Designing a minibinder for a CdiI C-terminal domain-containing protein

This site on a CdiI C-terminal domain-containing protein from Gammaproteobacteria mixes exposed hydrophobic side chains with many acidic ones. A binder has to cover the greasy surface while accommodating charges that are costly to strip of water. Nothing described here was made or assayed: all structures and binding effects are predictions.

Target sequence: MYKFNLTENGMGSIQIDDFKEFFESDLSYWSKEMYEAHWLKASEEVEAGNSVSFITSITEPDSSNFIRSWSCYSINGELIFQERILFLDDLESSFNLKEPHKNIESYESVSEDGDKISEWLTRA

Starting binder, 66 residues with three helices: RRRRRRFSRRLQSALRALARARPEDIPDAYEDFRRVLDDDDDDGFSEDDREILEREARRLLRRARR

Computed backbone of the complex, before any changes:
């Protein structure tokens, strides 16, 4: 199982089975309610079998260097979570604000340097 | 007012590598990130940007301590 939580002051957490990690959500651009609506929609897409990005902190993309997220890859009945940093200058296209969950990179289990990437698994 | 310079590819790669690192590899990745950040020190981004990157890196370092 997995669950996202956010407090009124922007302190967030993700739990994946026994693993828990904290993050800070910037509330200057998206409200707490906007993060929660995004996480609900992204979770619906996961239940439908799609891989998504769970955006955990975002400021206005035109003036931002990067956006923080947890990617969730739906593969063979498992969910694979990886924390990602999305550098806005590296995107082939503009950041998708209409469907933020679609801002996801291809799955990799090993970096280009040959190092295993930290990931956490749970059942779909 | 705030127009952003792009972070260098070296800095982006170092922070990405730190964010992806397994817990046992985080201390080494953190040191590499610090070296790259210090090498980029002479110009291209604001004090606010540096503080954001440093705070993110420290959060990731705490992951290694669990």
């Amino acid at each position: 199982m997995y669950k996202f939580n956010l407090t009124e002051n922007g302190m967030g957490s993700i739990q994946i089975d026994d693993f828990k990690e904290f993050f800070e959500s910037d509330l200057s651009y998206w409200s707490k309610e906007m993060y929660e609506a995004h996480w609900l929609k992204a979770s619906e897409e996961v239940e439908a079998g799609n891989s998504v990005s769970f955006i955990t902190s975002i400021t206005e993309p035109d003036s931002s260097n990067f956006i923080r997220s947890w990617s969730c890859y739906s593969i063979n009945g498992e969910l694979i979570f990886q924390e990602r940093i999305l550098f806005l200058d590296d995107l082939e296209s503009s950041f998708n604000l209409k469907e933020p969950h679609k801002n996801i990179e291809s799955y990799e289990s090993v970096s280009e340097d040959g190092d295993k990437i930290s990931e956490w698994l749970t059942r779909a | 007012r705030r127009r952003r310079r792009r972070f260098s590819r070296r800095l982006q790669s170092a922070l990405r590598a730190l964010a992806r690192a397994r817990p046992e590899d985080i201390p080494d990745a953190y040191e590499d990130f610090r070296r790259v950040l210090d090498d980029d020190d002479d110009d291209g981004f604001s004090e606010d940007d540096r503080e954001i990157l440093e705070r993110e890196a420290r959060r990731l370092l705490r992951r290694a301590r669990r």

1. D49S replaced Asp49, in binder helix 3, which only grazed target Asn65. The variant was predicted to bind worse and was dropped. Ser49 grazed the same residue, and binder Arg59 gained a hydrogen bond to the backbone of target Phe22, so the contacts did not explain the decline.

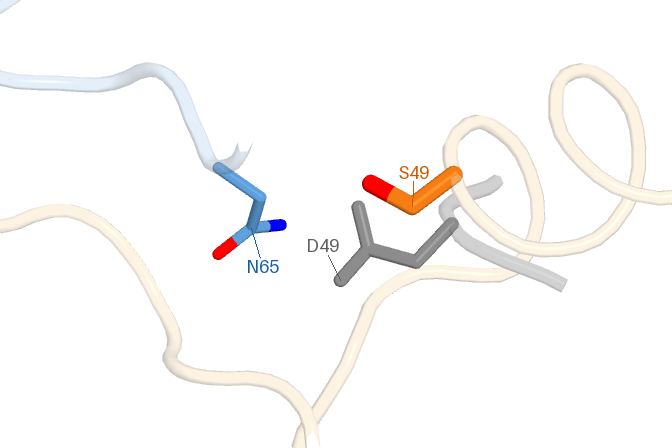
D49S beside target Asn65, with the old side chain gray, the new one orange and target residues blue. Each close-up shows one of several predicted models, with close polar atoms joined by dashes; the description keeps to bonds found in a majority of the models.

2. R5D/P23L changed Arg5, in the binder's opening loop, and Pro23, in helix 2, which brushed target Asn65 and Ser118, respectively. Computed binding went down, and neither was kept. Asp5 had no lasting contact, while Leu23 still brushed Ser118. Reversing a charge near an acidic surface may have hurt, but the two effects could not be separated.

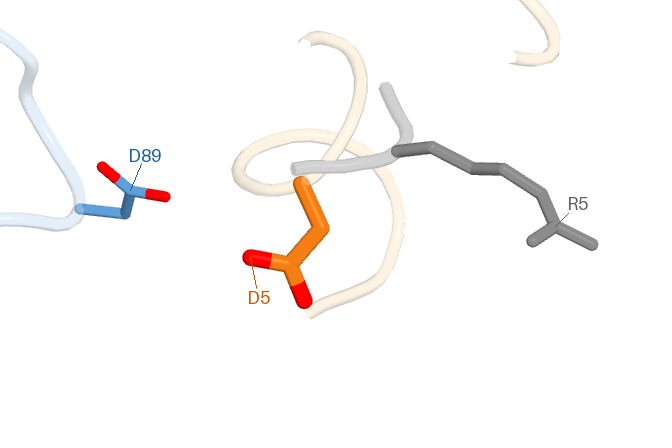
R5D shown with target Asp89.

3. R59L replaced a helix 3 arginine that formed salt bridges with target Glu21 and Glu83. Predicted binding fell sharply, so the starting design stood. Leu59 merely rested against target Glu24. A hydrocarbon side chain cannot pair with charges, which probably made it a poor fit for this polar patch.

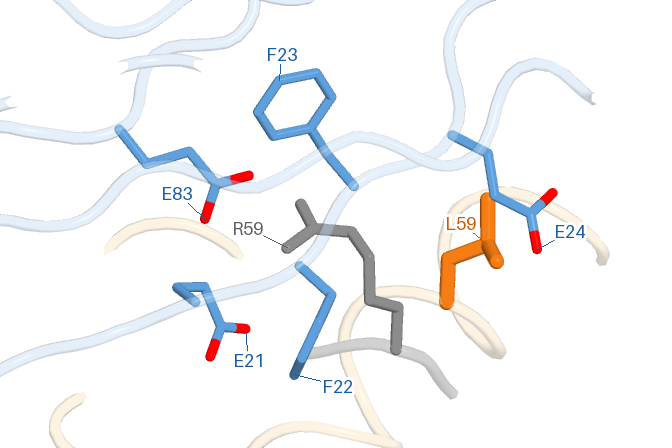
R59L among target Glu21, Phe22, Phe23, Glu24 and Glu83.

4. E56L altered Glu56 in helix 3, which paired with target Arg68 but also lay near the like charge of target Glu83. This variant was predicted to bind better and became the best design so far. Leu56 packed against Arg68, binder Arg59 gained a hydrogen bond to the target's Phe22 backbone, and binder Arg4 lost its packing on target Ser63. Relief from repulsion probably outweighed the lost salt bridge.

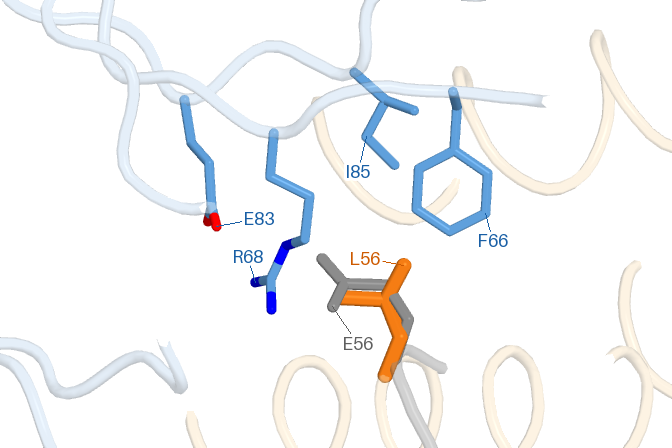
E56L with target Phe66, Arg68, Glu83 and Ile85.

5. Q12I replaced Gln12, in helix 1, which lay against target Phe87. Computed binding went down steeply, and the substitution was rejected. Ile12 touched target Asn65, Phe66 and Phe87, but the pose shifted, and binder Leu15 and Ala19 left target Ile85 for Phe66 and Phe87, respectively. The branched side chain may have gained its contacts at the cost of the whole helix's fit.

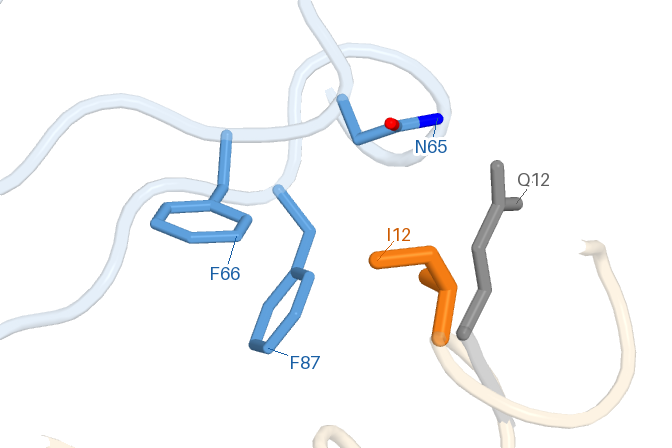
Q12I with target Asn65, Phe66 and Phe87, the old binder overlaid on the new pose.

6. R59E reversed the charge of Arg59, whose steady contact in the best design so far was with the backbone of target Phe22. Predicted binding was about the same, and arginine stayed. Glu59 sat near the like charge of target Glu24 but formed a salt bridge with target Arg68. Binder Arg63 took over the Phe22 hydrogen bond, left target Trp120 and approached Arg68. Unlike leucine, glutamate found a charged partner, which may explain why it was tolerated, although Leu56 was also present this time.

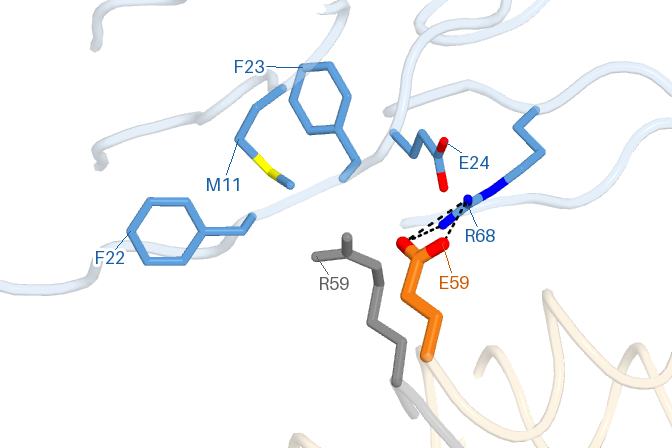
R59E with target Met11, Phe22, Phe23, Glu24 and Arg68.

7. R63K replaced a helix 3 arginine that bridged target Glu21 and Glu83 and packed against target Trp120. The lysine variant was predicted to bind worse and was set aside. Lys63 still paired with Glu83, but only touched Glu21 and lost Trp120. Charge alone seemed insufficient: arginine's broad, flat guanidinium group can span carboxylates while lying against an aromatic ring.

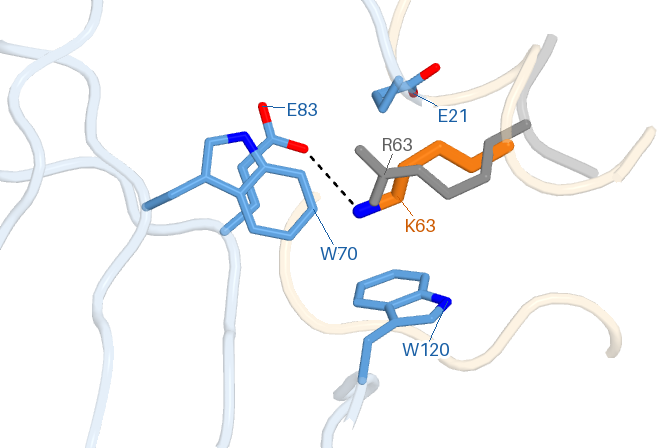
R63K with target Glu21, Trp70, Glu83 and Trp120.

8. R20Q changed Arg20 in helix 1, which packed on target Ile117, made a backbone-to-backbone hydrogen bond with target Ser118 and sat near the positive target Arg84. Computed binding held level, and the substitution was not adopted. Gln20 kept the packing and the hydrogen bond without the repulsion, suggesting that charge mattered little here.

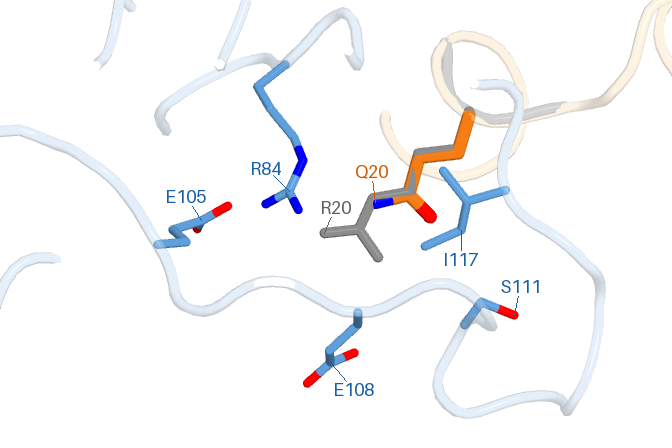
R20Q with target Arg84, Glu105, Glu108, Ser111 and Ile117.

9. Q12K changed the helix 1 glutamine that rested on target Phe87. Computed binding went up, and Lys12 joined Leu56 in the best design so far. Lysine preserved the Phe87 contact and formed salt bridges with target Asp89 and Asp90. Elsewhere, binder Asp49 gained a hydrogen bond to target Asn65, and binder Ile52 met target Phe66. Unlike isoleucine, a flexible chain with a charged tip could apparently serve both the ring and the acids beside it.

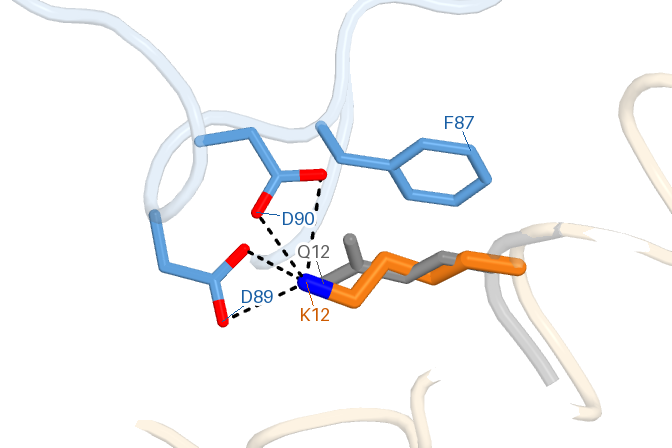
Q12K with target Phe87, Asp89 and Asp90.

10. A19V/L53M changed Ala19 in helix 1, which touched target Ile85, and Leu53 in helix 3, which touched target Phe66. The pair was predicted to bind better, and both were carried forward. Val19 packed along target Glu83, Arg84 and Ile85, while Met53 stayed on Phe66. Binder Arg20 also paired with target Glu108, and binder Asp49 reached Phe66. Fuller packing was the likely reason, though neither substitution was tried alone.

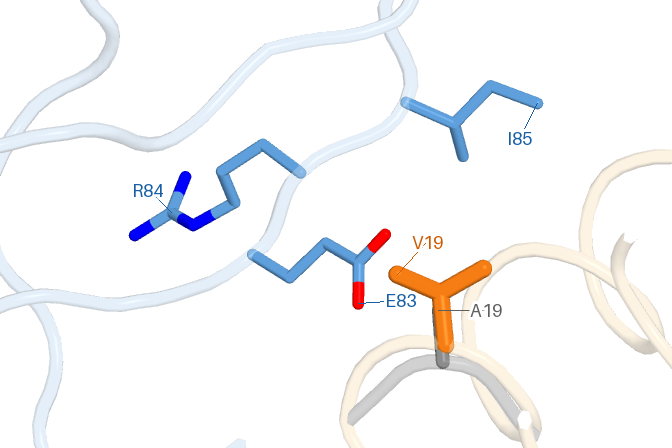
A19V against target Glu83, Arg84 and Ile85.

11. R5K exchanged the loop arginine that skimmed target Asn65. Predicted binding was essentially unchanged, so Arg5 remained. Lys5 only skimmed target Asp89, as might be expected of a peripheral position that had kept its charge.

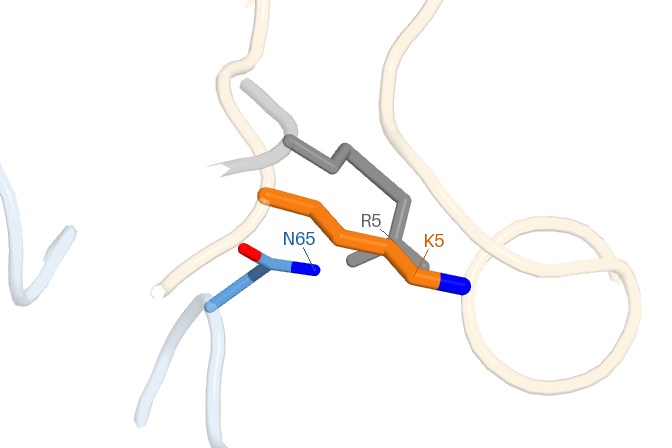
R5K near target Asn65.

12. R20Q/A29K changed Arg20, which lay by target Arg84, Glu108, Ile117 and Ser118, and Ala29 in helix 2, which had no stable contact. Computed binding went neither up nor down, and neither was retained. Gln20 lost the Glu108 salt bridge, packed on Arg84 and Ile117, and kept the Ser118 backbone bond. Lys29 paired with target Asp115. Such peripheral ion pairs may be worth little when water competes for them.

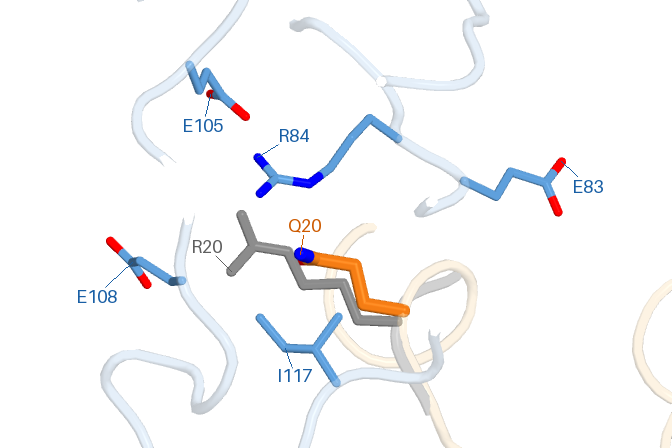
R20Q with target Glu83, Arg84, Glu105, Glu108 and Ile117.

13. V19K replaced the helix 1 valine packed along target Glu83, Arg84 and Ile85. This variant was predicted to bind far worse, and valine stayed. Lys19 hydrogen-bonded to the Glu83 backbone and touched Arg84 but lost Ile85, while binder Arg66 lost its hydrogen bond to the backbone of target Lys20. A long, charged chain probably suited this spot less than a small hydrophobic one.

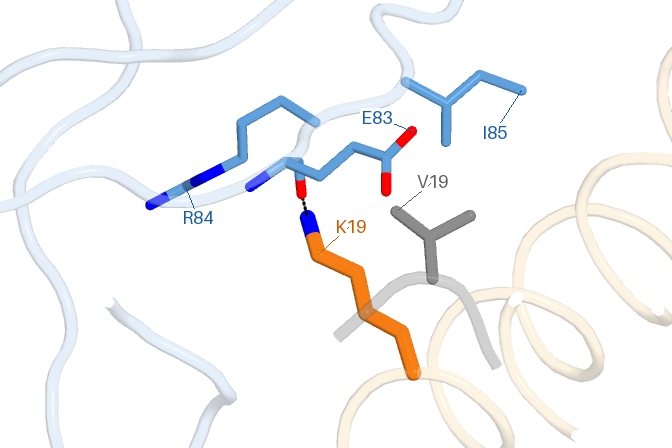
V19K with target Glu83, Arg84 and Ile85.

14. R2L/R63E changed Arg2, a loop residue that brushed target Ser63, and Arg63, which engaged target Glu21, Glu83 and Trp120. Computed binding went down heavily, and both were discarded. Leu2 made no persistent contact, and Glu63 faced the like charge of Glu21 with none of the arginine's salt bridges. Binder Val19 lost target Ile85, and binder Arg66 lost target Lys20 and Glu21. Given the R63K result, the charge reversal was the likelier cause, though it was not isolated.

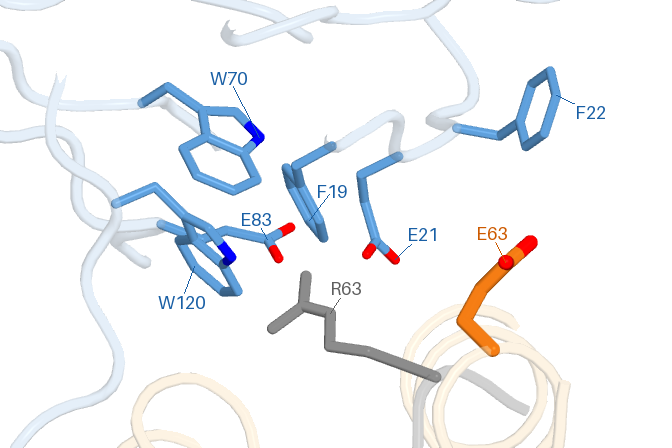
R63E with target Phe19, Glu21, Phe22, Trp70, Glu83 and Trp120.

15. I52T replaced Ile52 in helix 3, which packed against target Phe66. The variant was predicted to bind about as well, and isoleucine was left in place. Thr52 maintained the contact, although binder Asp49 slipped off Phe66. A smaller branched side chain apparently sufficed.

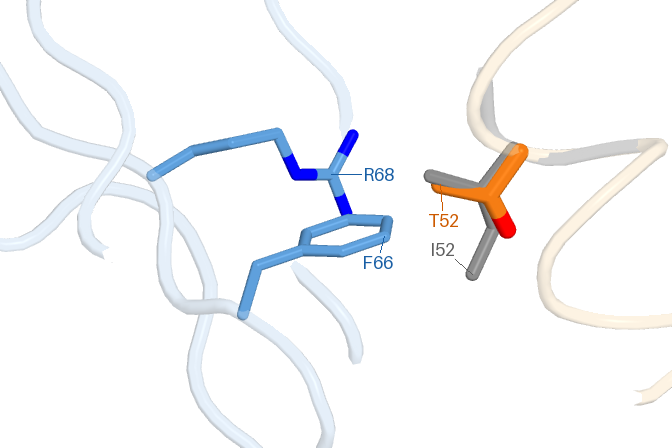
I52T with target Phe66 and Arg68.

16. A29K/I52T combined changes at Ala29, which lacked a steady partner, and Ile52, which lay on target Phe66. Again, computed binding showed no clear change, and neither was kept. Lys29 paired with target Asp115, Thr52 stayed on Phe66, and binder Arg20 packed against target Arg84. The added salt bridge seemed to contribute little.

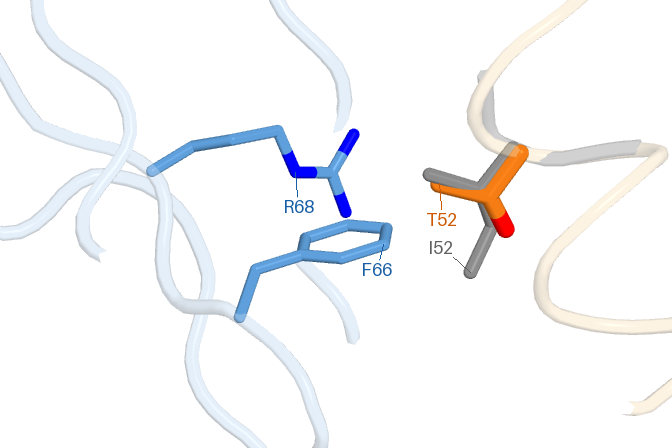
I52T, in the variant also carrying A29K, with target Phe66 and Arg68.

The best design overall was variant 10, carrying Q12K/A19V/L53M/E56L. It had a confidently modelled interface and was predicted to bind far better than the starting binder.

Final sequence: RRRRRRFSRRLKSALRALVRARPEDIPDAYEDFRRVLDDDDDDGFSEDDREIMERLARRLLRRARR

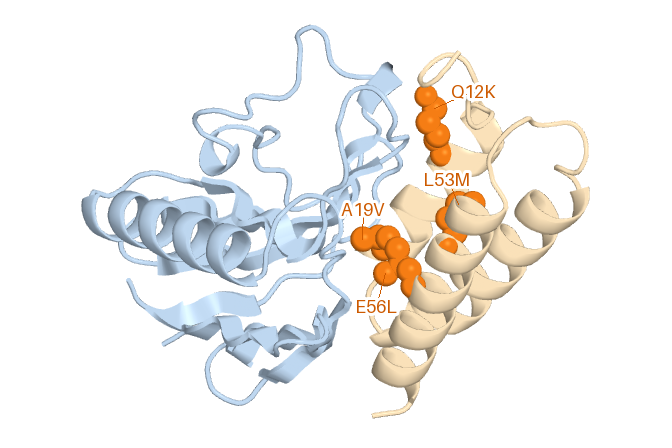
The final complex, with the target pale blue, the binder pale orange and side chains differing from the start shown as orange spheres.

The predictions favor hydrophobic cover for target Phe66, Ile85 and Phe87, supplied by binder Phe7, Leu15, Val19, Ile52 and Met53, with positive side chains reaching the neighboring acids. Binder Lys12 and Arg16 span target Phe87 and Asp90, while binder Arg59, Arg63 and Arg66 gather around target Glu21. Arginine is favored at binder position 63, a side chain able to form salt bridges at 59, a small hydrophobic one at 19, and leucine over glutamate at 56. Positions 20, 29 and 52 appear more forgiving. The predictions argue against isoleucine at 12, lysine at 19, serine at 49, leucine at 59, and lysine or probably glutamate at 63.